Engineer: The target is an HPr domain-containing protein from Bacillaceae: MKTYFMIQEKIKPAWIQEMVIKANEFEKCQIYLECNALRINAKSQLSMSLLNGMQGVCCVSAHGENSRTAVDALRSLGTKVLN

The starting antibody Fv, numbered sequentially along each chain, is: VH: QVQLQQSGAELVRPGTSVKISCKASGYSFELYAIGWVKQRPGHGLEWIGDIILNVNLINYNEKFKGKATLTADTSSSTAYMQLSSLTSEDSAVYFCATELDDNTYWGQGTTLTVSS VL: DIQMTQSSSSFSVSLGDRTTITCKASEDVQYELAWFQQKPGNAPRLLISGGSILATGVPSRFSGSGSGKDYTLSITSLQTEDVATYYCQQSVKHPYTFGGGTKLEIK

Computed backbone of the complex, before any changes:
């Protein structure tokens, strides 16, 4: 399943770290994040670092146990203003 | 309970337009895409596009640009697809669909018949 | 566009047998692969999402497997209600695309 959100400011390392930590809380769920046509495993810190400096519409997708909770948690976290 | 209810069958003449509705209930309408799919005998299933309200995004299959126009109304939780300049090639069953909770919910389908 | 190729357009299977339907993508679809069942006059019904996740209310005789470009739908202990057309779909890249469908019939 997928949900969508807008990132109003450029993605920074702190945002990436929080998203990866949150994604790893969902052990039995595949989670991907797509921004600007780049689709990344949301549980991989290395892969997620490729999103640094990106902005705009993002899509989080999840398949597996608690997938709705996972996409909603990441959408909510991803829309937070991180300074 | 997630439900998608489409408008009824349409019989129309070539060169006209039609607007098919898809009323959604049981979830946060604006947070998830409503997709549209065309089905003709012998042509399988074709994805037309989708609309996502909370990010003001409409994605079209290039094949349907200029043919289909996707809109939605959050206050009524209703998605719409307008098909213009109708020809016999547009005669098909059209479905709306949304992906939620490791499931895909489909409308019941709207049969469009374009006849001279 | 990502082309989705299903191994056969139709085949016949005996009741109680096991059957498989394969789906090959022209590009890696990264587990954004769904299987749908459709009977005449009805909307499609989701069977499998994420390559292998069984949808709610789908019998356990259905299963999905695969990765990358190659995915398989398996039906064990075939029942009469399994007579239908089966489609794979990728949702990794726009435009989303379906396989051509596989019609399953009973011998």
């Amino acid at each position: 399943m997928k949900t969508y959100f807008m990132i109003q400011e450029k993605i920074k390392p702190a945002w990436i770290q929080e998203m990866v930590i949150k994604a790893n809380e969902f052990e039995k769920c595949q989670i991907y994040l797509e921004c600007n046509a780049l689709r990344i495993n949301a549980k991989s810190q290395l892969s997620m670092s490729l999103l640094n400096g990106m902005q705009g519409v993002c899509c989080v997708s999840a398949h597996g146990e608690n997938s709705r909770t996972a996409v909603d948690a990441l959408r909510s976290l991803g829309t937070k203003v991180l300074n | 309970q997630v439900q998608l209810q489409q408008s009824g069958a349409e019989l129309v003449r070539p060169g006209t337009s039609v607007k098919i509705s898809c009323k959604a209930s049981g979830y946060s309408f604006e947070l998830y895409a409503i997709g549209w799919v065309k089905q003709r005998p012998g042509h399988g299933l074709e994805w037309i596009g989708d609309i996502i309200l909370n990010v003001n995004l409409i994605n079209y299959n290039e094949k349907f640009k200029g043919k289909a126009t996707l809109t939605a109304d959050t206050s009524s939780s209703t998605a719409y697809m307008q098909l213009s300049s109708l020809t016999s090639e547009d005669s098909a069953v059209y479905f709306c669909a949304t992906e939620l909770d490791d499931n895909t919910y489909w409308g019941q389908g709207t049969t469009l018949t374009v006849s001279s | 566009d990502i082309q989705m190729t299903q191994s056969s357009s139709s085949f016949s299977v005996s009741l109680g047998d096991r059957t498989t339907i394969t789906c090959k993508a022209s590009e890696d679809v990264q587990y954004e692969l769904a299987w749908f069942q459709q009977k005449p006059g009805n909307a499609p019904r989701l069977l499998i999402s994420g390559g292998s996740i069984l949808a709610t209310g789908v019998p356990s005789r259905f299963s999905g497997s695969g990765s990358g470009k190659d995915y398989t739908l398996s039906i064990t202990s075939l029942q009469t209600e399994d007579v239908a057309t089966y489609y794979c779909q990728q949702s990794v890249k726009h435009p989303y695309t379906f396989g051509g469908g596989t019609k399953l019939e009973i011998k």

How does it sit?

Analyst: The heavy-chain loops cover the target's first strand, M1 to F5, and reach helix residues S67, R68 and D72. The light-chain loops meet target K2, R39, S61, H63 and G64. Every structure and binding effect here is computed, not measured.

Engineer: Heavy-chain L100, in CDR-H3, rests against target M1. How does L100F alter predicted recognition?

Analyst: It is essentially unchanged. The ring reaches target R68 as well as M1, but heavy-chain D101 stops packing against R68, perhaps an even trade.

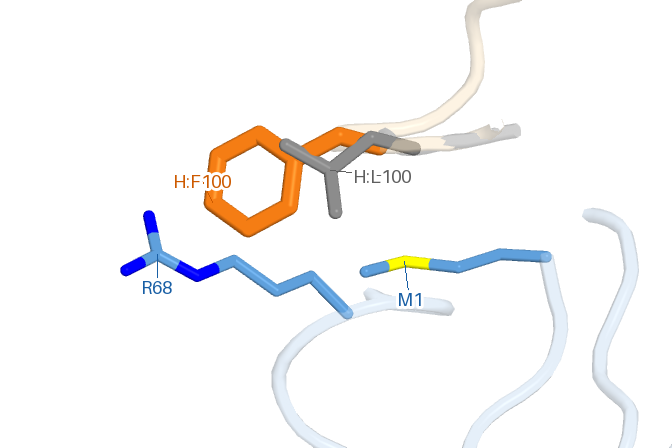
Heavy-chain L100F beside target M1 and R68, with the old side chain gray, the new one orange and target residues blue. These views use one predicted model apiece and draw its polar contacts as dashes; only those that persist from model to model count as bonds in the text.

Engineer: Light-chain Y31, in CDR-L1, grazes target Q30, Y32 and H63. Say we make Y31L: gain, loss or no real change?

Analyst: No real change in predicted binding. Leucine only brushes target Y32, so the tyrosine probably contributes little here.

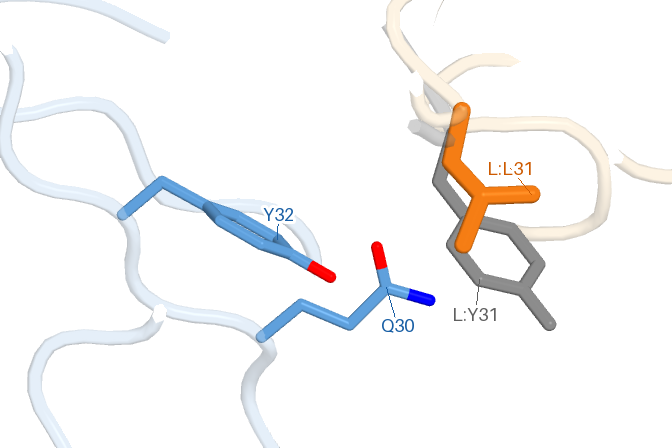
Light-chain Y31L with target Q30 and Y32.

Engineer: Light-chain I53, in CDR-L2, lies against target H63 and G64. Briefly, what does I53T do?

Analyst: It leaves modelled binding about as is. The smaller threonine hardly reaches either residue, but light-chain S49 gains a hydrogen bond to H63, which may compensate.

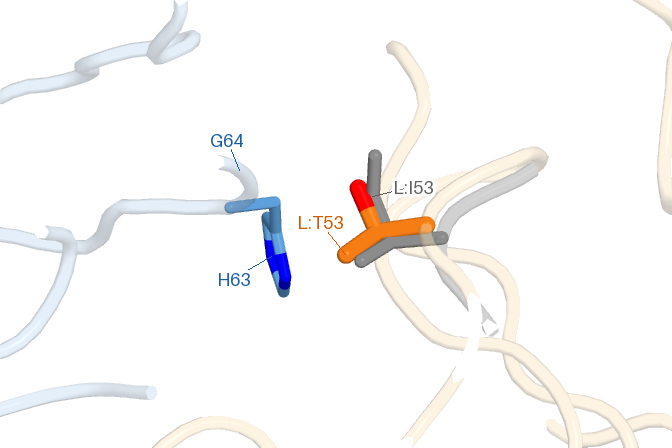
Light-chain I53T with target H63 and G64.

Engineer: The backbone of light-chain G50, in CDR-L2, hydrogen-bonds to target H63. What is your estimate for G50L?

Analyst: Binding weakens greatly, by this estimate. The mutant has no reliable placement, but glycine presumably allows a close approach that leucine blocks.

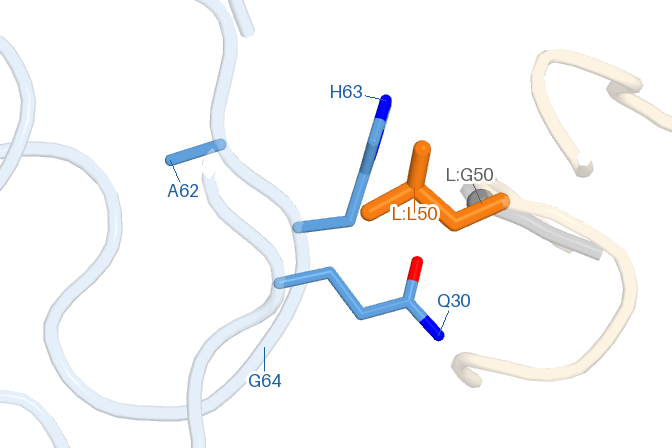
Light-chain G50L laid onto the template's pose, with target Q30, A62, H63 and G64.

Engineer: Heavy-chain A33 in CDR-H1 skims target Y4, and light-chain V92 in CDR-L3 packs against target R39. True or false: A33Y/V92Y strengthens binding.

Analyst: False; predicted binding gets much weaker, and the pose is uncertain. Either tyrosine could crowd the interface, and their effects cannot be separated.

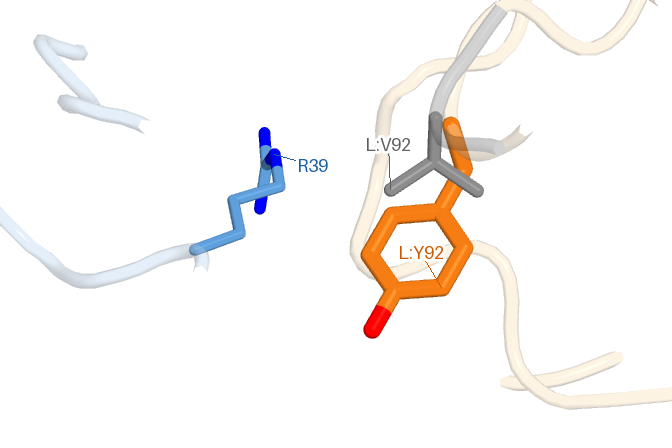
Light-chain V92Y with target R39.

Engineer: Heavy-chain L31, in CDR-H1, hydrogen-bonds to target T3 through its backbone. How does L31K affect recognition?

Analyst: Predicted recognition worsens, with no dependable pose. Lysine could make the same backbone bond, so that contact does not explain it. Positive charge near target R75 is one possibility.

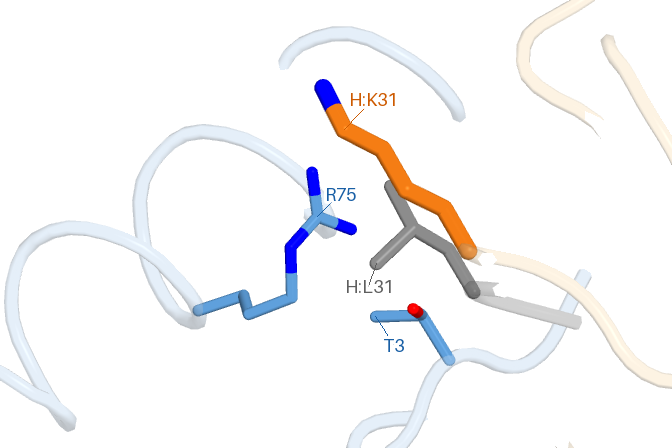
Heavy-chain L31K with target T3 and R75.

Engineer: Heavy-chain D102, in CDR-H3, hydrogen-bonds to target S67 and the backbone of G64. Gain, loss or no change with D102L?

Analyst: A large predicted loss. The mutant's placement is unresolved, but leucine's side chain cannot accept hydrogen bonds, which likely leaves those polar groups without a partner.

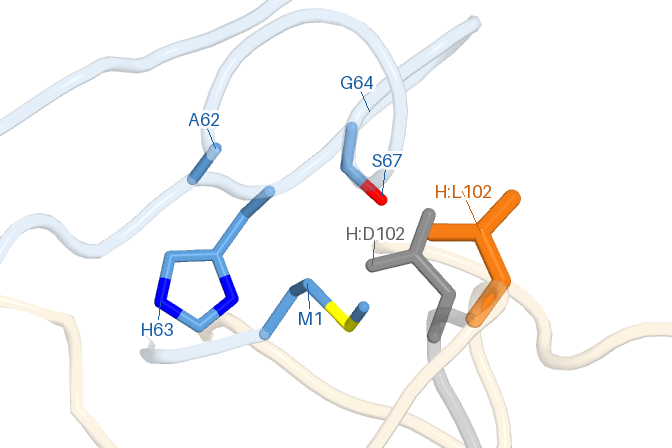
Heavy-chain D102L with target M1, A62, H63, G64 and S67.

Engineer: Back to light-chain I53, against target H63 and G64. What does I53F do?

Analyst: It boosts predicted binding, and this mutant becomes the template. Phenylalanine keeps both contacts and adds target Q30, probably because a broad ring covers more of this surface. Light-chain E32 gains packing with target K2, while light-chain Q30 loses a hydrogen bond to target R39. Light-chain S49 bonds to H63, but it does so with I53T too, so that alone seems insufficient.

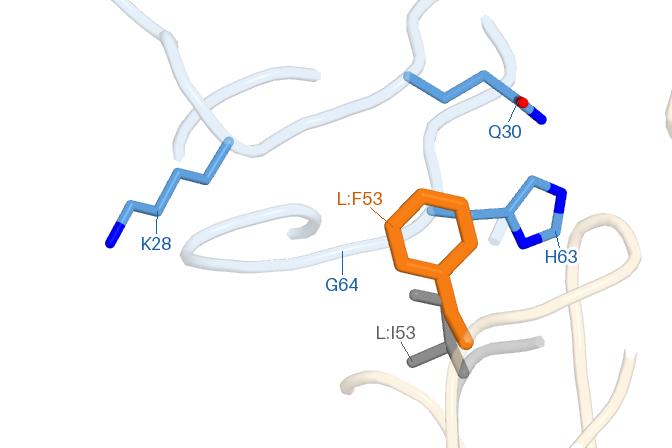
Light-chain I53F with target K28, Q30, H63 and G64.

Engineer: That framework residue, light-chain S49, now both touches and hydrogen-bonds to target H63. Does S49N strengthen, weaken or preserve binding?

Analyst: It weakens it, by this estimate. Asparagine still touches H63 but loses the bond, and light-chain E32 slips off target K2. Heavy-chain E99 and D102 gain bonds to target M1 and H63 respectively, apparently not enough. Serine may simply fit better.

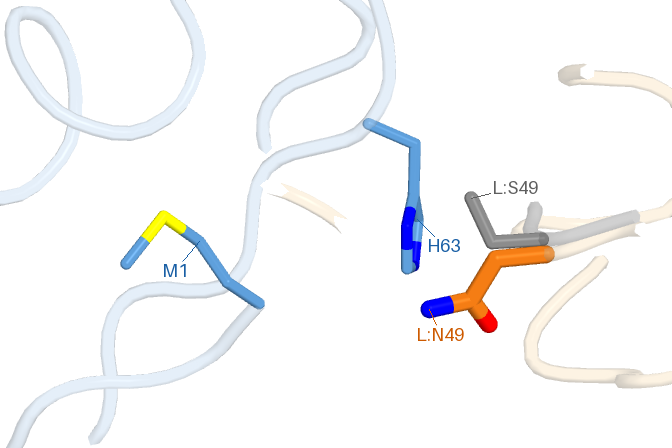
Light-chain S49N with target M1 and H63.

Engineer: In CDR-L1, light-chain V29 has no consistent target contact, and Y31 now leans on target Q30. True or false: V29I/Y31L strengthens binding.

Analyst: False; predicted binding is essentially unchanged. Isoleucine just grazes target R39, and leucine takes over the Q30 contact, which seems not to need a ring.

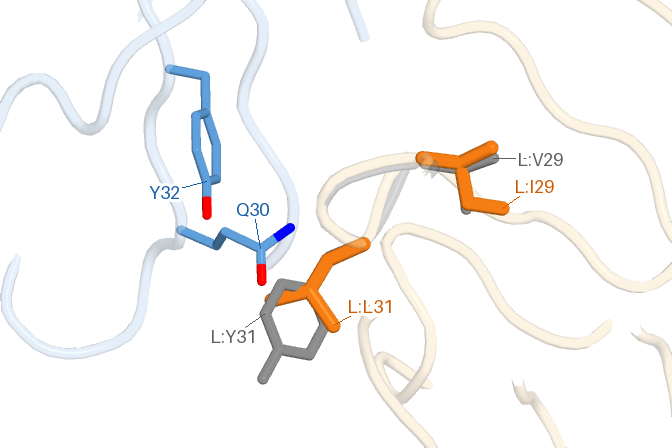
Light-chain V29I/Y31L with target Q30 and Y32.

Engineer: How does light-chain V29I alone, at that non-contacting position, alter recognition?

Analyst: Modelled recognition stays about the same. Isoleucine again brushes target R39, while light-chain E32 loses its packing there. The extra carbon seems too peripheral to matter.

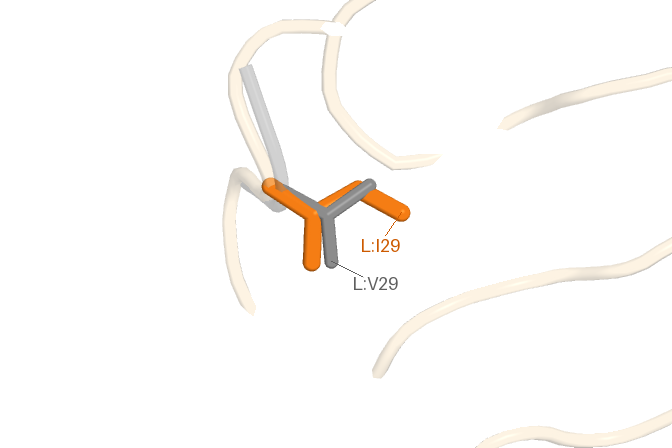
Light-chain V29I, with no target residue close enough to draw.

Engineer: Light-chain S49 bonds to target H63, and G50 now only skims target Q30 and H63. Say we make S49N/G50A: what happens to binding?

Analyst: A large predicted loss. Asparagine hydrogen-bonds to H63 and alanine presses against it, but light-chain Y31 and E32 lose their packing with target Q30 and K2 respectively. S49N alone costs less, suggesting that even a methyl at position 50 is too much, in line with G50L.

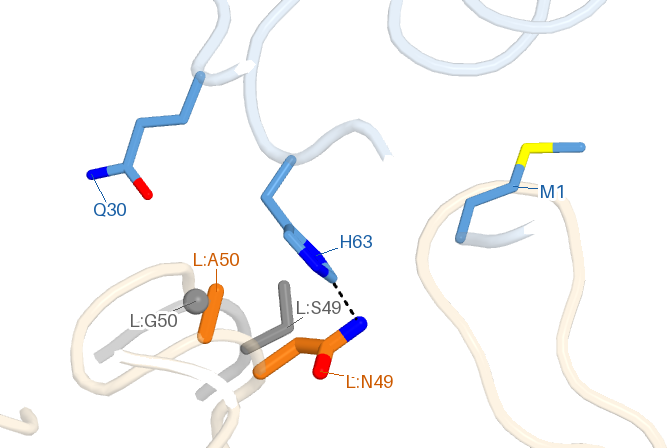
Light-chain S49N/G50A with target M1, Q30 and H63.

Engineer: Heavy-chain Y32, in CDR-H1, covers target M1 and T3 and hydrogen-bonds to D72. Briefly, what does Y32P do?

Analyst: It erodes predicted binding. Proline gives up those contacts and only grazes target K2. Heavy-chain L31, E99 and D101 also lose contacts with target T3, M1 and R68 respectively, so proline may distort the loop besides removing the ring.

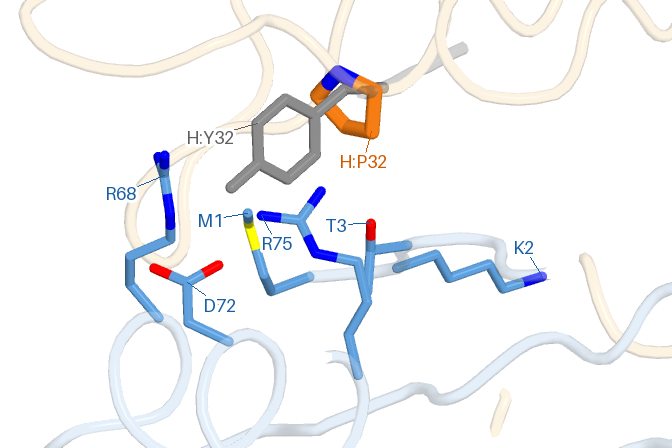
Heavy-chain Y32P with target M1, K2, T3, R68, D72 and R75.

Engineer: What is your estimate for light-chain S49R, replacing the serine that bonds to target H63?

Analyst: Binding is expected to weaken greatly. Arginine hydrogen-bonds to target H63, S67 and the backbone of A62, so the new contacts do not explain it. As with asparagine, light-chain E32 loses its packing with target K2, hinting that larger residues here disturb the fit.

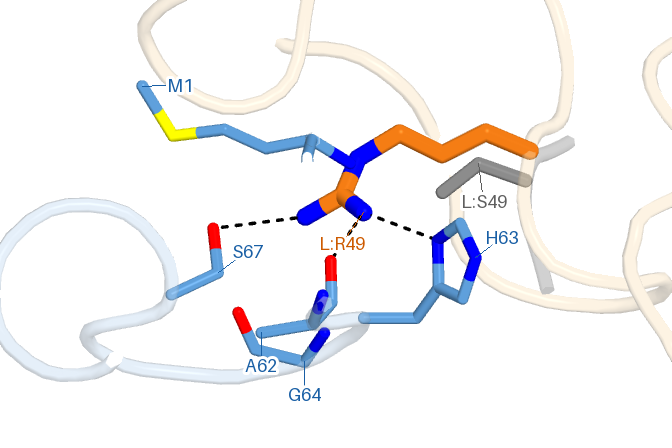
Light-chain S49R with target M1, A62, H63, G64 and S67.

Engineer: Light-chain E32, in CDR-L1, forms a salt bridge with target R39, hydrogen-bonds to S61 and H63, and touches K2. True or false: E32T strengthens binding.

Analyst: False; predicted binding falls sharply, and no trustworthy pose emerges. Threonine is short and neutral, so it probably cannot link these basic and polar residues.

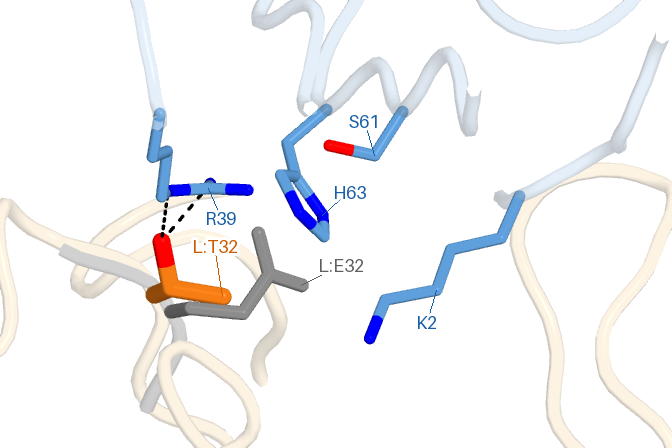
Light-chain E32T with target K2, R39, S61 and H63.

Engineer: Light-chain Y96, in CDR-L3, hydrogen-bonds to target K2. How does Y96R alter recognition?

Analyst: Predicted recognition worsens. The bond gives way to a positive charge beside the lysine, which likely repels it. Light-chain Y31 and E32 also lose packing with target Q30 and K2 respectively.

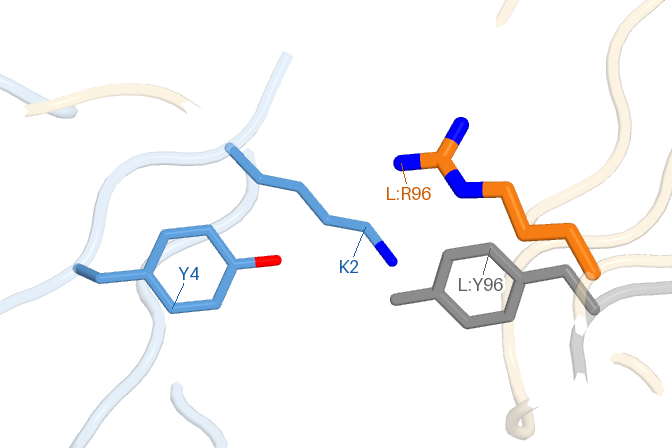
Light-chain Y96R with target K2 and Y4.

Engineer: Heavy-chain L100 now only brushes target M1 and R68, and light-chain H94, in CDR-L3, has no stable contact. Gain, loss or no change with L100F/H94R?

Analyst: A predicted gain, and both mutations enter the template. Phenylalanine packs against M1 and R68, and arginine hydrogen-bonds to target Y4. Heavy-chain L31 gains a backbone bond with Y4, heavy-chain L57 meets target V57, and light-chain S91 adds a bond to target K2. These may outweigh the loss of heavy-chain Y32's bond to D72, E99's packing with M1 and D101's salt bridge with R68. L100F is neutral on the starting design and H94R never appears alone, so the credit stays with the pair.

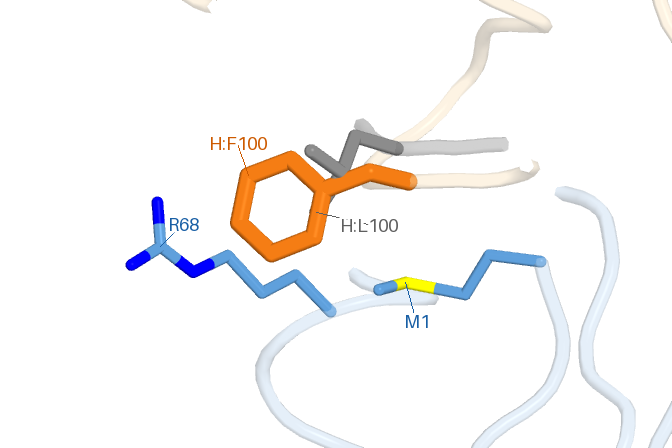
Heavy-chain L100F with target M1 and R68.

Engineer: Which design comes out best?

Analyst: The one carrying heavy-chain L100F and light-chain I53F/H94R. It is predicted to bind far better than the start, with moderate confidence in the interface: VH: QVQLQQSGAELVRPGTSVKISCKASGYSFELYAIGWVKQRPGHGLEWIGDIILNVNLINYNEKFKGKATLTADTSSSTAYMQLSSLTSEDSAVYFCATEFDDNTYWGQGTTLTVSS VL: DIQMTQSSSSFSVSLGDRTTITCKASEDVQYELAWFQQKPGNAPRLLISGGSFLATGVPSRFSGSGSGKDYTLSITSLQTEDVATYYCQQSVKRPYTFGGGTKLEIK

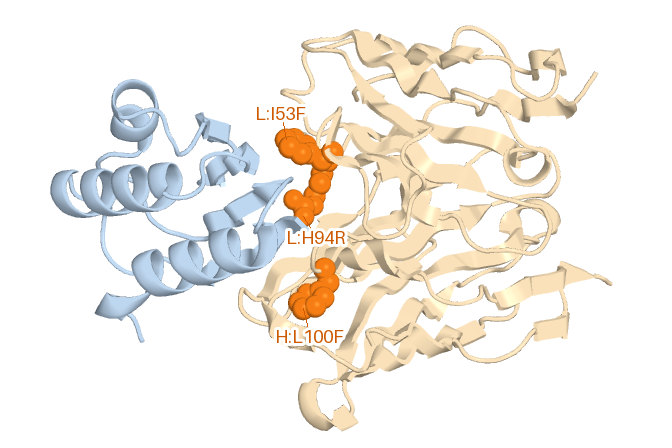
The final complex, with the target pale blue, the binder pale orange and side chains that differ from the start as orange spheres.

Engineer: What does this target want from a binder?

Analyst: The predictions favor an acidic light-chain E32 among target R39, S61 and H63, and a hydrogen-bond acceptor like heavy-chain D102 at target S67. They favor aromatic rings at light-chain 53, over target Q30, H63 and G64, at heavy-chain 32, along the first strand, and at light-chain 96, whose hydroxyl meets target K2. Heavy-chain F100 and light-chain R94 are favored together. Light-chain 29 and 31 tolerate the hydrophobic swaps tried.

The predictions argue against enlarging light-chain S49 or G50 beside target H63, positive charge at light-chain 96 or heavy-chain 31, proline at heavy-chain 32, and paired tyrosines at heavy-chain 33 and light-chain 92.